Target: Nuclear transport factor 2 family protein, from Actinomadura (possibly one domain of it): MTADNKSIVQRALAELLQTGSVDALEPLLSDDFLHHRPDSTSKTKAEWLAAVQSALTPLAGMQVEIEHLLADGDHVVMHSRRRLPDGGPETAVIDIWRIDGGLIAECWETIEPAAQAAANLTWWEPVR

Starting binder, a nanobody: EVQLVESGGGLVQAGGSLRLSCVASGITISKSITAWYRQPPGNERDWVATIFNKFESAADSVKGRFTVSRDNAKNTLYLQMNSLEPEDTATYYCWDNKGNIWGQGTLVTVSS

The structures and binding effects described here all come from computation; none was measured.

## Step 1: positions 56, 95 and 97

Say we engineer E56Q, W95N and N97L into the starting binder. Is the predicted result a gain, a loss, or no real change in binding?

Result: Loss, by a plain margin in the prediction. The starting design stays the incumbent.

In CDR3, the binder's Trp95 packs against the target's helix residues Ala14, Leu17 and Gln18, while the side chain of Asn97 hydrogen-bonds to the backbone of Met62 and Val64. Glu56, in CDR2, only grazes Gln10. The variant has no reliable modelled pose, so its new contacts are unknown. A likely factor is that asparagine offers far less nonpolar surface than tryptophan, but the three mutations cannot be separated.

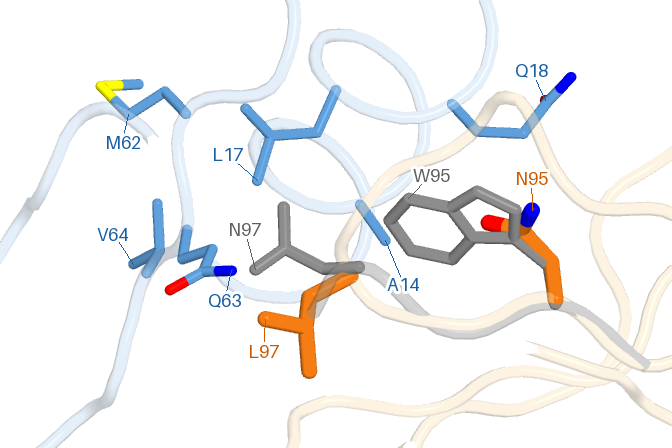
W95N and N97L, with the variant laid onto the earlier design's pose: old side chains gray, new ones orange, and target residues Ala14, Leu17, Gln18, Met62, Gln63 and Val64 blue. In every panel, a dashed line is a polar contact in that particular model; the text goes by what most predictions agree on, which may be fewer bonds.

## Step 2: position 52

Is predicted binding lost with F52N?

Result: No, a plain gain is predicted. F52N is carried forward in the new incumbent.

Phe52, in CDR2, packs on the target's Gln10, Ile66 and Leu69. Asn52 gives up Leu69, keeps Ile66 and hydrogen-bonds to Gln10. Nearby, the binder's Thr50 gains a backbone hydrogen bond to Gln10, and Lys54 now packs on Ile66. The gain probably reflects polarity: asparagine can hydrogen-bond with glutamine, which phenylalanine's side chain cannot do.

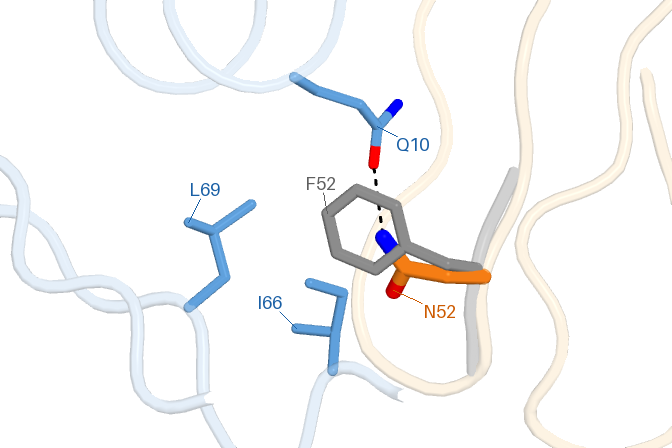
F52N beside the target's Gln10, Ile66 and Leu69.

## Step 3: positions 55, 57 and 97

Is predicted binding to the target diminished in the F55M, S57T, N97F variant?

Result: Yes, it is predicted to be greatly diminished. The incumbent stays.

Phe55, in CDR2, packs on the target's Ala3, Lys6, Ser7 and Leu69. Its neighbor Ser57 packs on Ser7 and hydrogen-bonds to Gln10, and Asn97 holds the backbone of Met62 and Val64. The variant's pose is too uncertain to show what replaces these contacts. One plausible cost is that phenylalanine at 97 has no side-chain group to hydrogen-bond with. How the blame divides among the three is unknown.

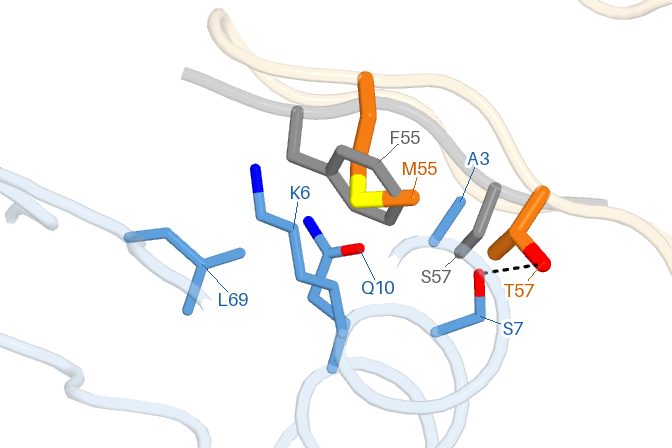
F55M and S57T near the target's Ala3, Lys6, Ser7, Gln10 and Leu69.

## Step 4: positions 55, 97 and 98

If F55L, N97D and K98R go into the binder, is the complex with the target predicted to be more or less stable?

Result: Less stable, by a large predicted margin. The incumbent is unchanged.

Phe55 and Asn97 have the roles seen in step 3. Lys98, also in CDR3, packs on the target's Gln63 and bonds to it through its own backbone. No trustworthy pose exists for the variant. K98R keeps the positive charge, whereas N97D adds a negative one; that new charge may be part of the problem, though nothing here isolates it.

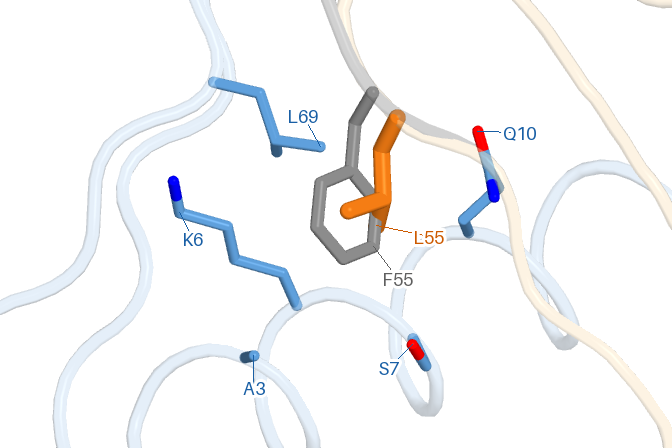
F55L near the target's Ala3, Lys6, Ser7, Gln10 and Leu69.

## Step 5: position 33

Say we engineer I33F into the binder. Is the predicted result a gain, a loss, or no real change in binding?

Result: No real change is predicted. The incumbent stays, with Ile33.

Ile33, in CDR1, sits against the target's Leu13, Val64 and Ile66. Phe33 keeps all three and adds Ala14 and Leu17. Elsewhere, Asn53 picks up Glu65 and Ile66, and Phe55 picks up Ile66, but Thr50 loses its contacts with Gln10 and Lys54 loses Ile66. The larger nonpolar side chain suits these nonpolar neighbors, and the losses elsewhere may cancel the benefit.

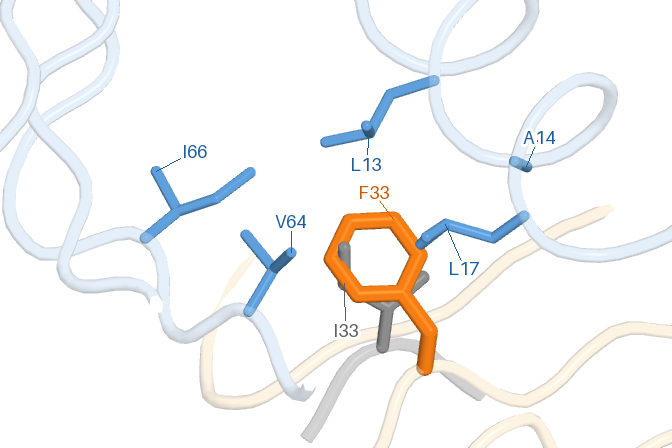
I33F among the target's Leu13, Ala14, Leu17, Val64 and Ile66.

## Step 6: positions 32, 33 and 58

Is predicted binding lost with S32G, I33F and A58Y together?

Result: No, a large gain is predicted. All three mutations are carried forward.

Phe33 makes the same wider set of contacts as in step 5. Gly32, in CDR1, lies only at the edge of Val64 and Glu65, and Tyr58, in CDR2, merely brushes Ser7, where Ala58 had no steady contact. The binder's Asn52 drops its bond to Gln10, and its side chain now hydrogen-bonds to the backbone of Val64 and Ile66. Ser30 also gains a hydrogen bond to Gln63, while Thr50 loses Gln10.

I33F alone changed little, so the gain seems to need S32G, A58Y or the combination. The contacts do not settle which.

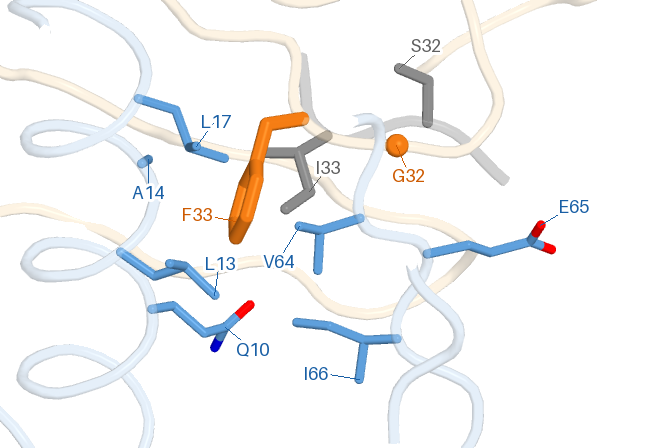
S32G and I33F near the target's Gln10, Leu13, Ala14, Leu17, Val64, Glu65 and Ile66.

## Step 7: positions 55, 95 and 100

Is predicted binding diminished in the F55V, W95Y, N100I variant?

Result: Yes, it is predicted to be greatly diminished. The incumbent holds.

In the incumbent, Phe55 packs on the strand residues Ile66, Glu67, His68 and Leu69. Val55 keeps only Ile66 and Leu69. Trp95 packs on Leu17 and Gln18, but Tyr95 keeps only Gln18. Position 100, in CDR3, moves from grazing Gln18 to packing on Gly61. Asn97 gains a bond to the backbone of Met62, yet Phe33 loses Leu13, Leu17 and Val64. Valine's smaller side chain may account for some of the lost contact; the share due to each mutation is unknown.

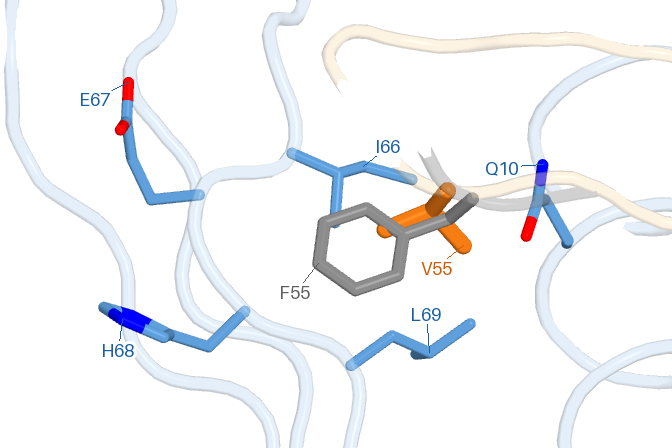
F55V near the target's Gln10, Ile66, Glu67, His68 and Leu69.

## Step 8: position 55

If F55R goes into the binder, is the complex with the target predicted to be more or less stable?

Result: Less stable, again by a large predicted margin. Phe55 remains in the incumbent.

This mutation stands alone, so the predicted loss belongs to it. Phe55 packs along Ile66, Glu67, His68 and Leu69. The model does not place Arg55 dependably, so its contacts cannot be described. The likely difficulty is a charged side chain replacing a nonpolar aromatic one beside Ile66 and Leu69.

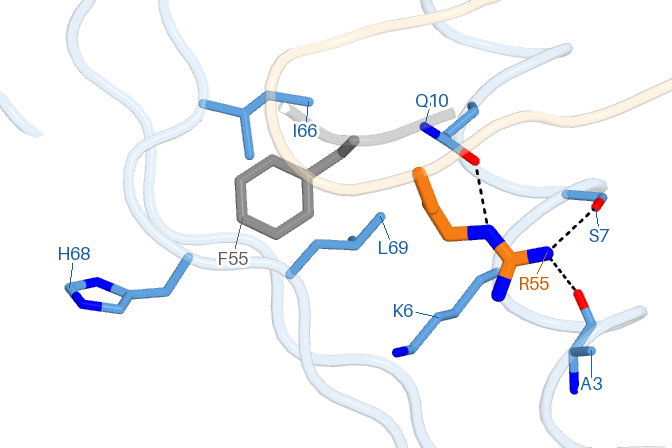
F55R near the target's Ala3, Lys6, Ser7, Gln10, Ile66, His68 and Leu69.

## Step 9: positions 52, 57 and 97

Say we engineer N52S, S57Y and N97Q into the binder. Is the predicted result a gain, a loss, or no real change in binding?

Result: Loss, and a large one in the prediction. The incumbent is kept.

Asn52 packs on the target's Ile66 and bonds to the backbone of Val64 and Ile66. Ser57 packs on Ser7 and Gln10, and Asn97 packs on Leu17. The new arrangement is unresolved. All three mutations alter side-chain size, most sharply S57Y, which may disturb a close fit. None can be singled out.

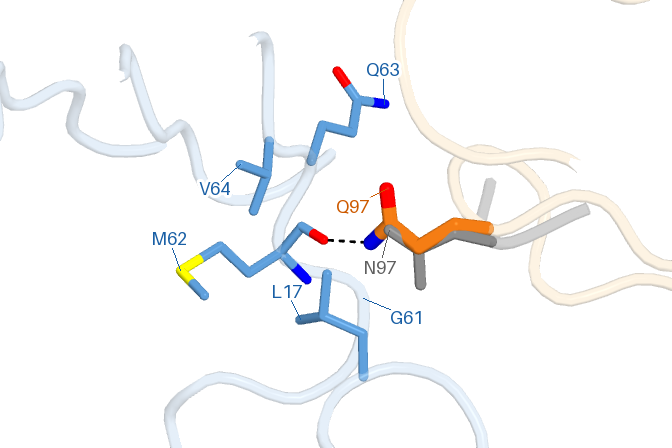
N97Q near the target's Leu17, Gly61, Met62, Gln63 and Val64.

## Step 10: position 53

Is predicted binding lost with N53L?

Result: Yes, binding is predicted to decline, by a plain margin. Asn53 stays in the incumbent.

The side chain of Asn53, in CDR2, hydrogen-bonds to the backbone of the target's Ile66. Leu53 packs on Glu65 instead, and the bond disappears. Leucine's nonpolar side chain cannot hydrogen-bond, which probably explains the decline.

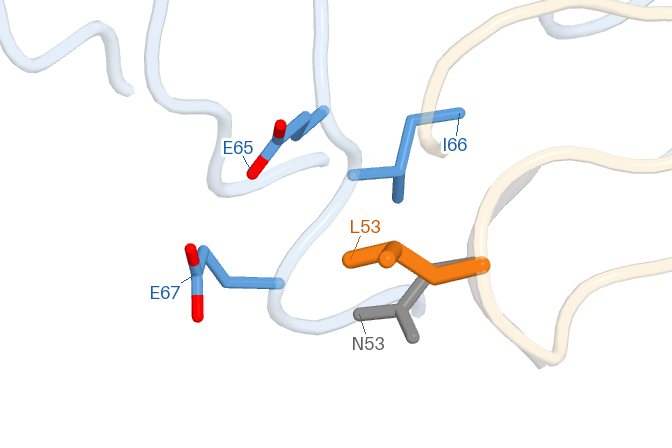
N53L near the target's Glu65, Ile66 and Glu67.

## Step 11: position 33

Is predicted binding diminished in the F33W variant?

Result: Yes, greatly diminished in the prediction. The incumbent retains Phe33.

Phe33 touches Leu13, Ala14, Leu17, Val64 and Ile66, bridging the target's helix and strand. Trp33 keeps Leu13, Ala14 and Ile66 but loses Leu17 and Val64, and the binder's Ser30 loses its hydrogen bond to Gln63. Tryptophan is also nonpolar and aromatic, so its greater size is the likelier problem.

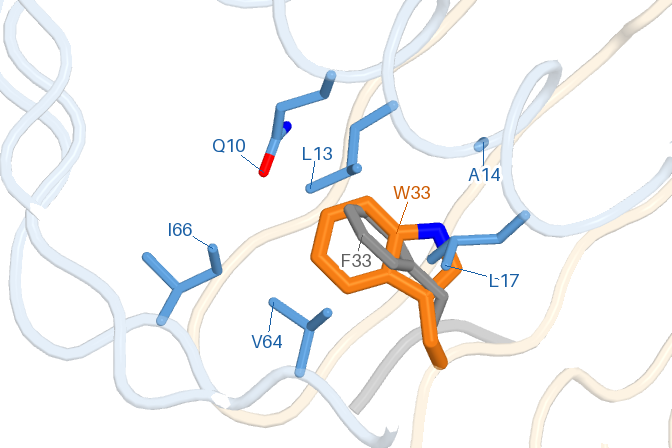
F33W near the target's Gln10, Leu13, Ala14, Leu17, Val64 and Ile66.

## Step 12: positions 31, 33 and 56

If K31L, F33E and E56N go into the binder, is the complex with the target predicted to be more or less stable?

Result: Less stable, by a large predicted margin. The incumbent stands.

Lys31, in CDR1, packs on the target's Glu65, Phe33 fills its nonpolar site, and Glu56 just grazes Gln10. The variant's contacts cannot be read with confidence. F33E puts a negative charge among nonpolar residues, a probable liability, but the other two mutations may contribute.

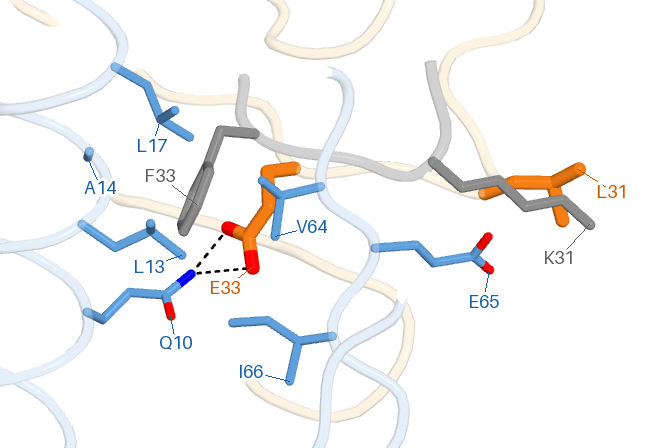
K31L and F33E near the target's Gln10, Leu13, Ala14, Leu17, Val64, Glu65 and Ile66.

## Step 13: positions 52, 55 and 58

Say we engineer N52S, F55M and Y58W into the binder. Is the predicted result a gain, a loss, or no real change in binding?

Result: Loss, a large one in the prediction. None of the three is kept.

Ser52 still packs on Ile66 but loses both hydrogen bonds to the target's backbone. Met55 holds only Leu69, and Trp58 grazes Ser7 much as Tyr58 does. Asn97 gains bonds to the backbone of Met62 and Val64 while losing Leu17, and Ser30 loses Gln63. Serine is shorter than asparagine, which may be why its bonds vanish. The separate effects remain unresolved.

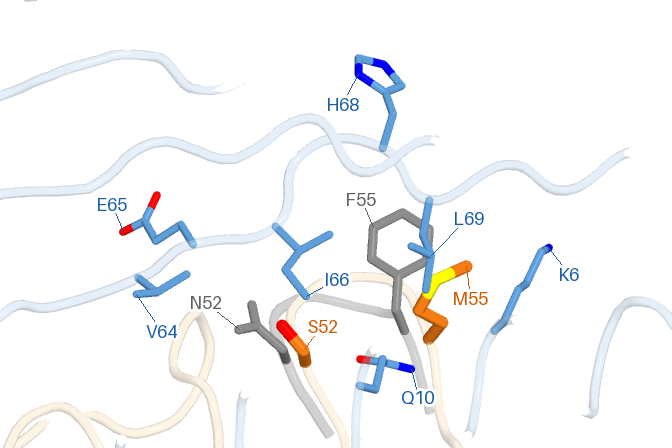
N52S and F55M near the target's Lys6, Gln10, Val64, Glu65, Ile66, His68 and Leu69.

## Step 14: positions 32, 55 and 100

Is predicted binding lost with G32K, F55I and N100D?

Result: Yes, binding is predicted to decline sharply. The incumbent is unchanged.

Gly32 sits lightly by Val64 and Glu65, Phe55 packs along Ile66 to Leu69, and Asn100 touches Gln18 only slightly. With no dependable pose, the replacements' contacts stay unknown. Isoleucine is nonpolar but lacks phenylalanine's aromatic ring, a possible cost; the two added charges could matter as well.

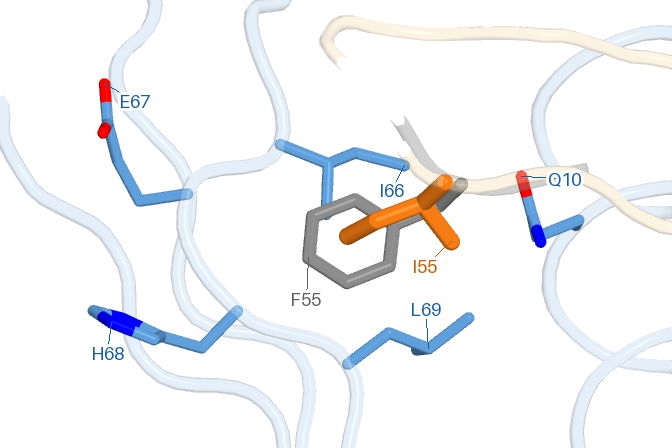
F55I near the target's Gln10, Ile66, Glu67, His68 and Leu69.

## Step 15: positions 55, 97 and 98

Is predicted binding diminished in the F55V, N97L, K98L variant?

Result: Yes, it is predicted to be greatly diminished. The incumbent stays.

Val55 again keeps Ile66 and Leu69 but not Glu67 or His68. Leu97 holds Leu17 and adds Gln63, and Leu98 still packs on Gln63. Tyr58 gains a backbone hydrogen bond to Ser7, and Asn53 packs on Glu65. Against that, Phe33 loses Val64 and Ile66, and Ser30 loses Gln63. Valine's smaller surface may contribute, but the contacts do not divide the loss among the mutations.

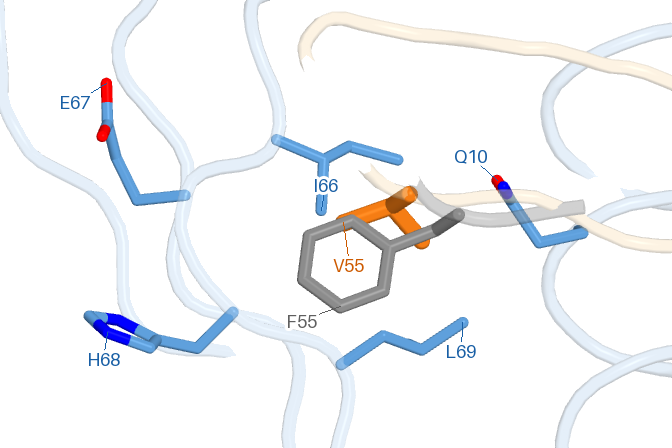
F55V, as placed in this variant, near the target's Gln10, Ile66, Glu67, His68 and Leu69.

## Step 16: positions 31, 34 and 55

If K31N, T34S and F55H go into the binder, is the complex with the target predicted to be more or less stable?

Result: More stable, by a plain predicted margin. All three mutations join the incumbent.

His55 packs on Ile66, His68 and Leu69, and its side chain hydrogen-bonds to the backbone of Ile66 and Glu67. Asn31 still packs on Glu65, and position 34 has no steady contact before or after. Tyr37 and Asn100 gain hydrogen bonds to Gln18, the latter to its backbone, while Ser57 loses Gln10. Histidine can pair aromatic packing with hydrogen bonding, a likely advantage, though F55H was not tested alone.

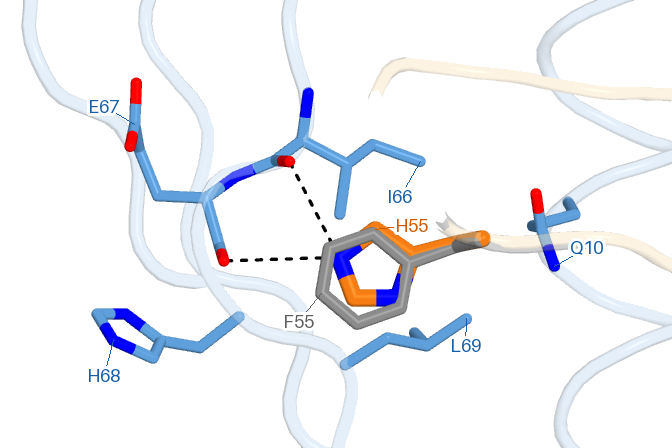
F55H near the target's Gln10, Ile66, Glu67, His68 and Leu69.

## Step 17: positions 55, 95 and 97

Say we engineer H55Y, W95Y and N97W into the binder. Is the predicted result a gain, a loss, or no real change in binding?

Result: Loss, a large one in the prediction. The incumbent stays.

His55 has the contacts just described, Trp95 packs on Ala14 and Gln18, and Asn97 packs on Leu17 while bonding to the backbone of Met62. The variant cannot be placed reliably. Tyrosine is aromatic and can hydrogen-bond too, so those traits alone do not explain the result. N97W's added bulk is one possible cause among three.

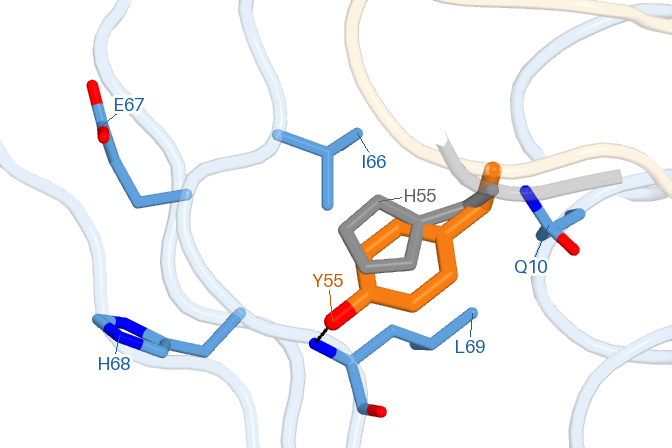
H55Y near the target's Gln10, Ile66, Glu67, His68 and Leu69.

## Step 18: positions 53, 55 and 56

Is predicted binding lost with N53R, H55L and E56Y?

Result: Yes, binding is predicted to decline by a large margin. The incumbent stands.

Arg53 keeps the hydrogen bond to the backbone of Ile66 and gains a salt bridge with the target's Glu67, but gives up Glu65. Leu55 packs on Ile66 and Leu69 without His55's hydrogen bonds, and Tyr56 only grazes Gln10, as Glu56 does. Asn100 also loses its bond to Gln18. Leucine's inability to hydrogen-bond may outweigh the new salt bridge, but the mutations were not separated.

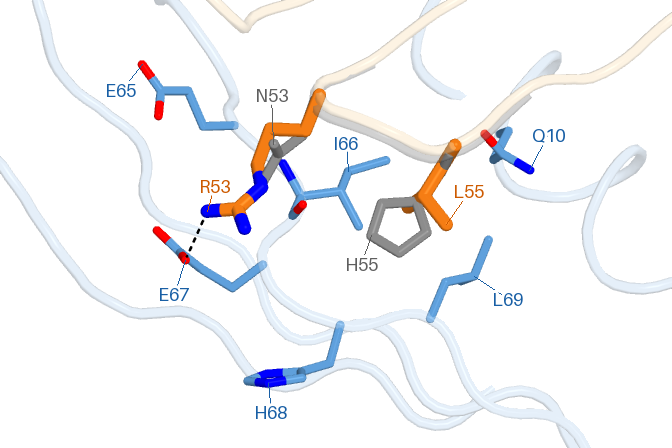
N53R and H55L near the target's Gln10, Glu65, Ile66, Glu67, His68 and Leu69.

## What this target wants

The overall best is the design from step 16, predicted to bind far better than the start. It carries K31N, S32G, I33F, T34S, F52N, F55H and A58Y: EVQLVESGGGLVQAGGSLRLSCVASGITISNGFSAWYRQPPGNERDWVATINNKHESYADSVKGRFTVSRDNAKNTLYLQMNSLEPEDTATYYCWDNKGNIWGQGTLVTVSS

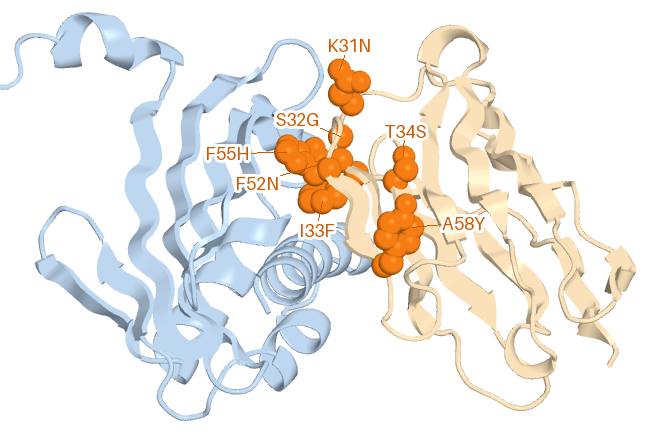
The whole final complex, with the target pale blue, the binder pale orange, and the side chains that differ from the start shown as orange spheres.

The predictions favor a binder that fills the nonpolar site between the target's helix and strand and also hydrogen-bonds to the strand's backbone.

At position 33, they favor a mid-sized nonpolar side chain. Isoleucine and phenylalanine scored alike when swapped alone, tryptophan alone was much worse, and glutamate failed in company.

At positions 52 and 53, asparagine is favored. F52N helped alone and N53L hurt alone; N52S and N53R fared badly only within combinations.

At position 55, an aromatic side chain that packs on Ile66 and Leu69 looks best, with histidine adding hydrogen bonds. Arginine is the one clear replacement to avoid. Methionine, leucine, valine, isoleucine and tyrosine all appeared in losing sets, so their own effects are uncertain.

In CDR3, keeping Trp95 against the helix and Asn97 near Leu17 and Met62 is the cautious choice. Every set that changed either one lost, but neither was tested alone. The same caution covers Lys98 beside Gln63 and Asn100 beside Gln18.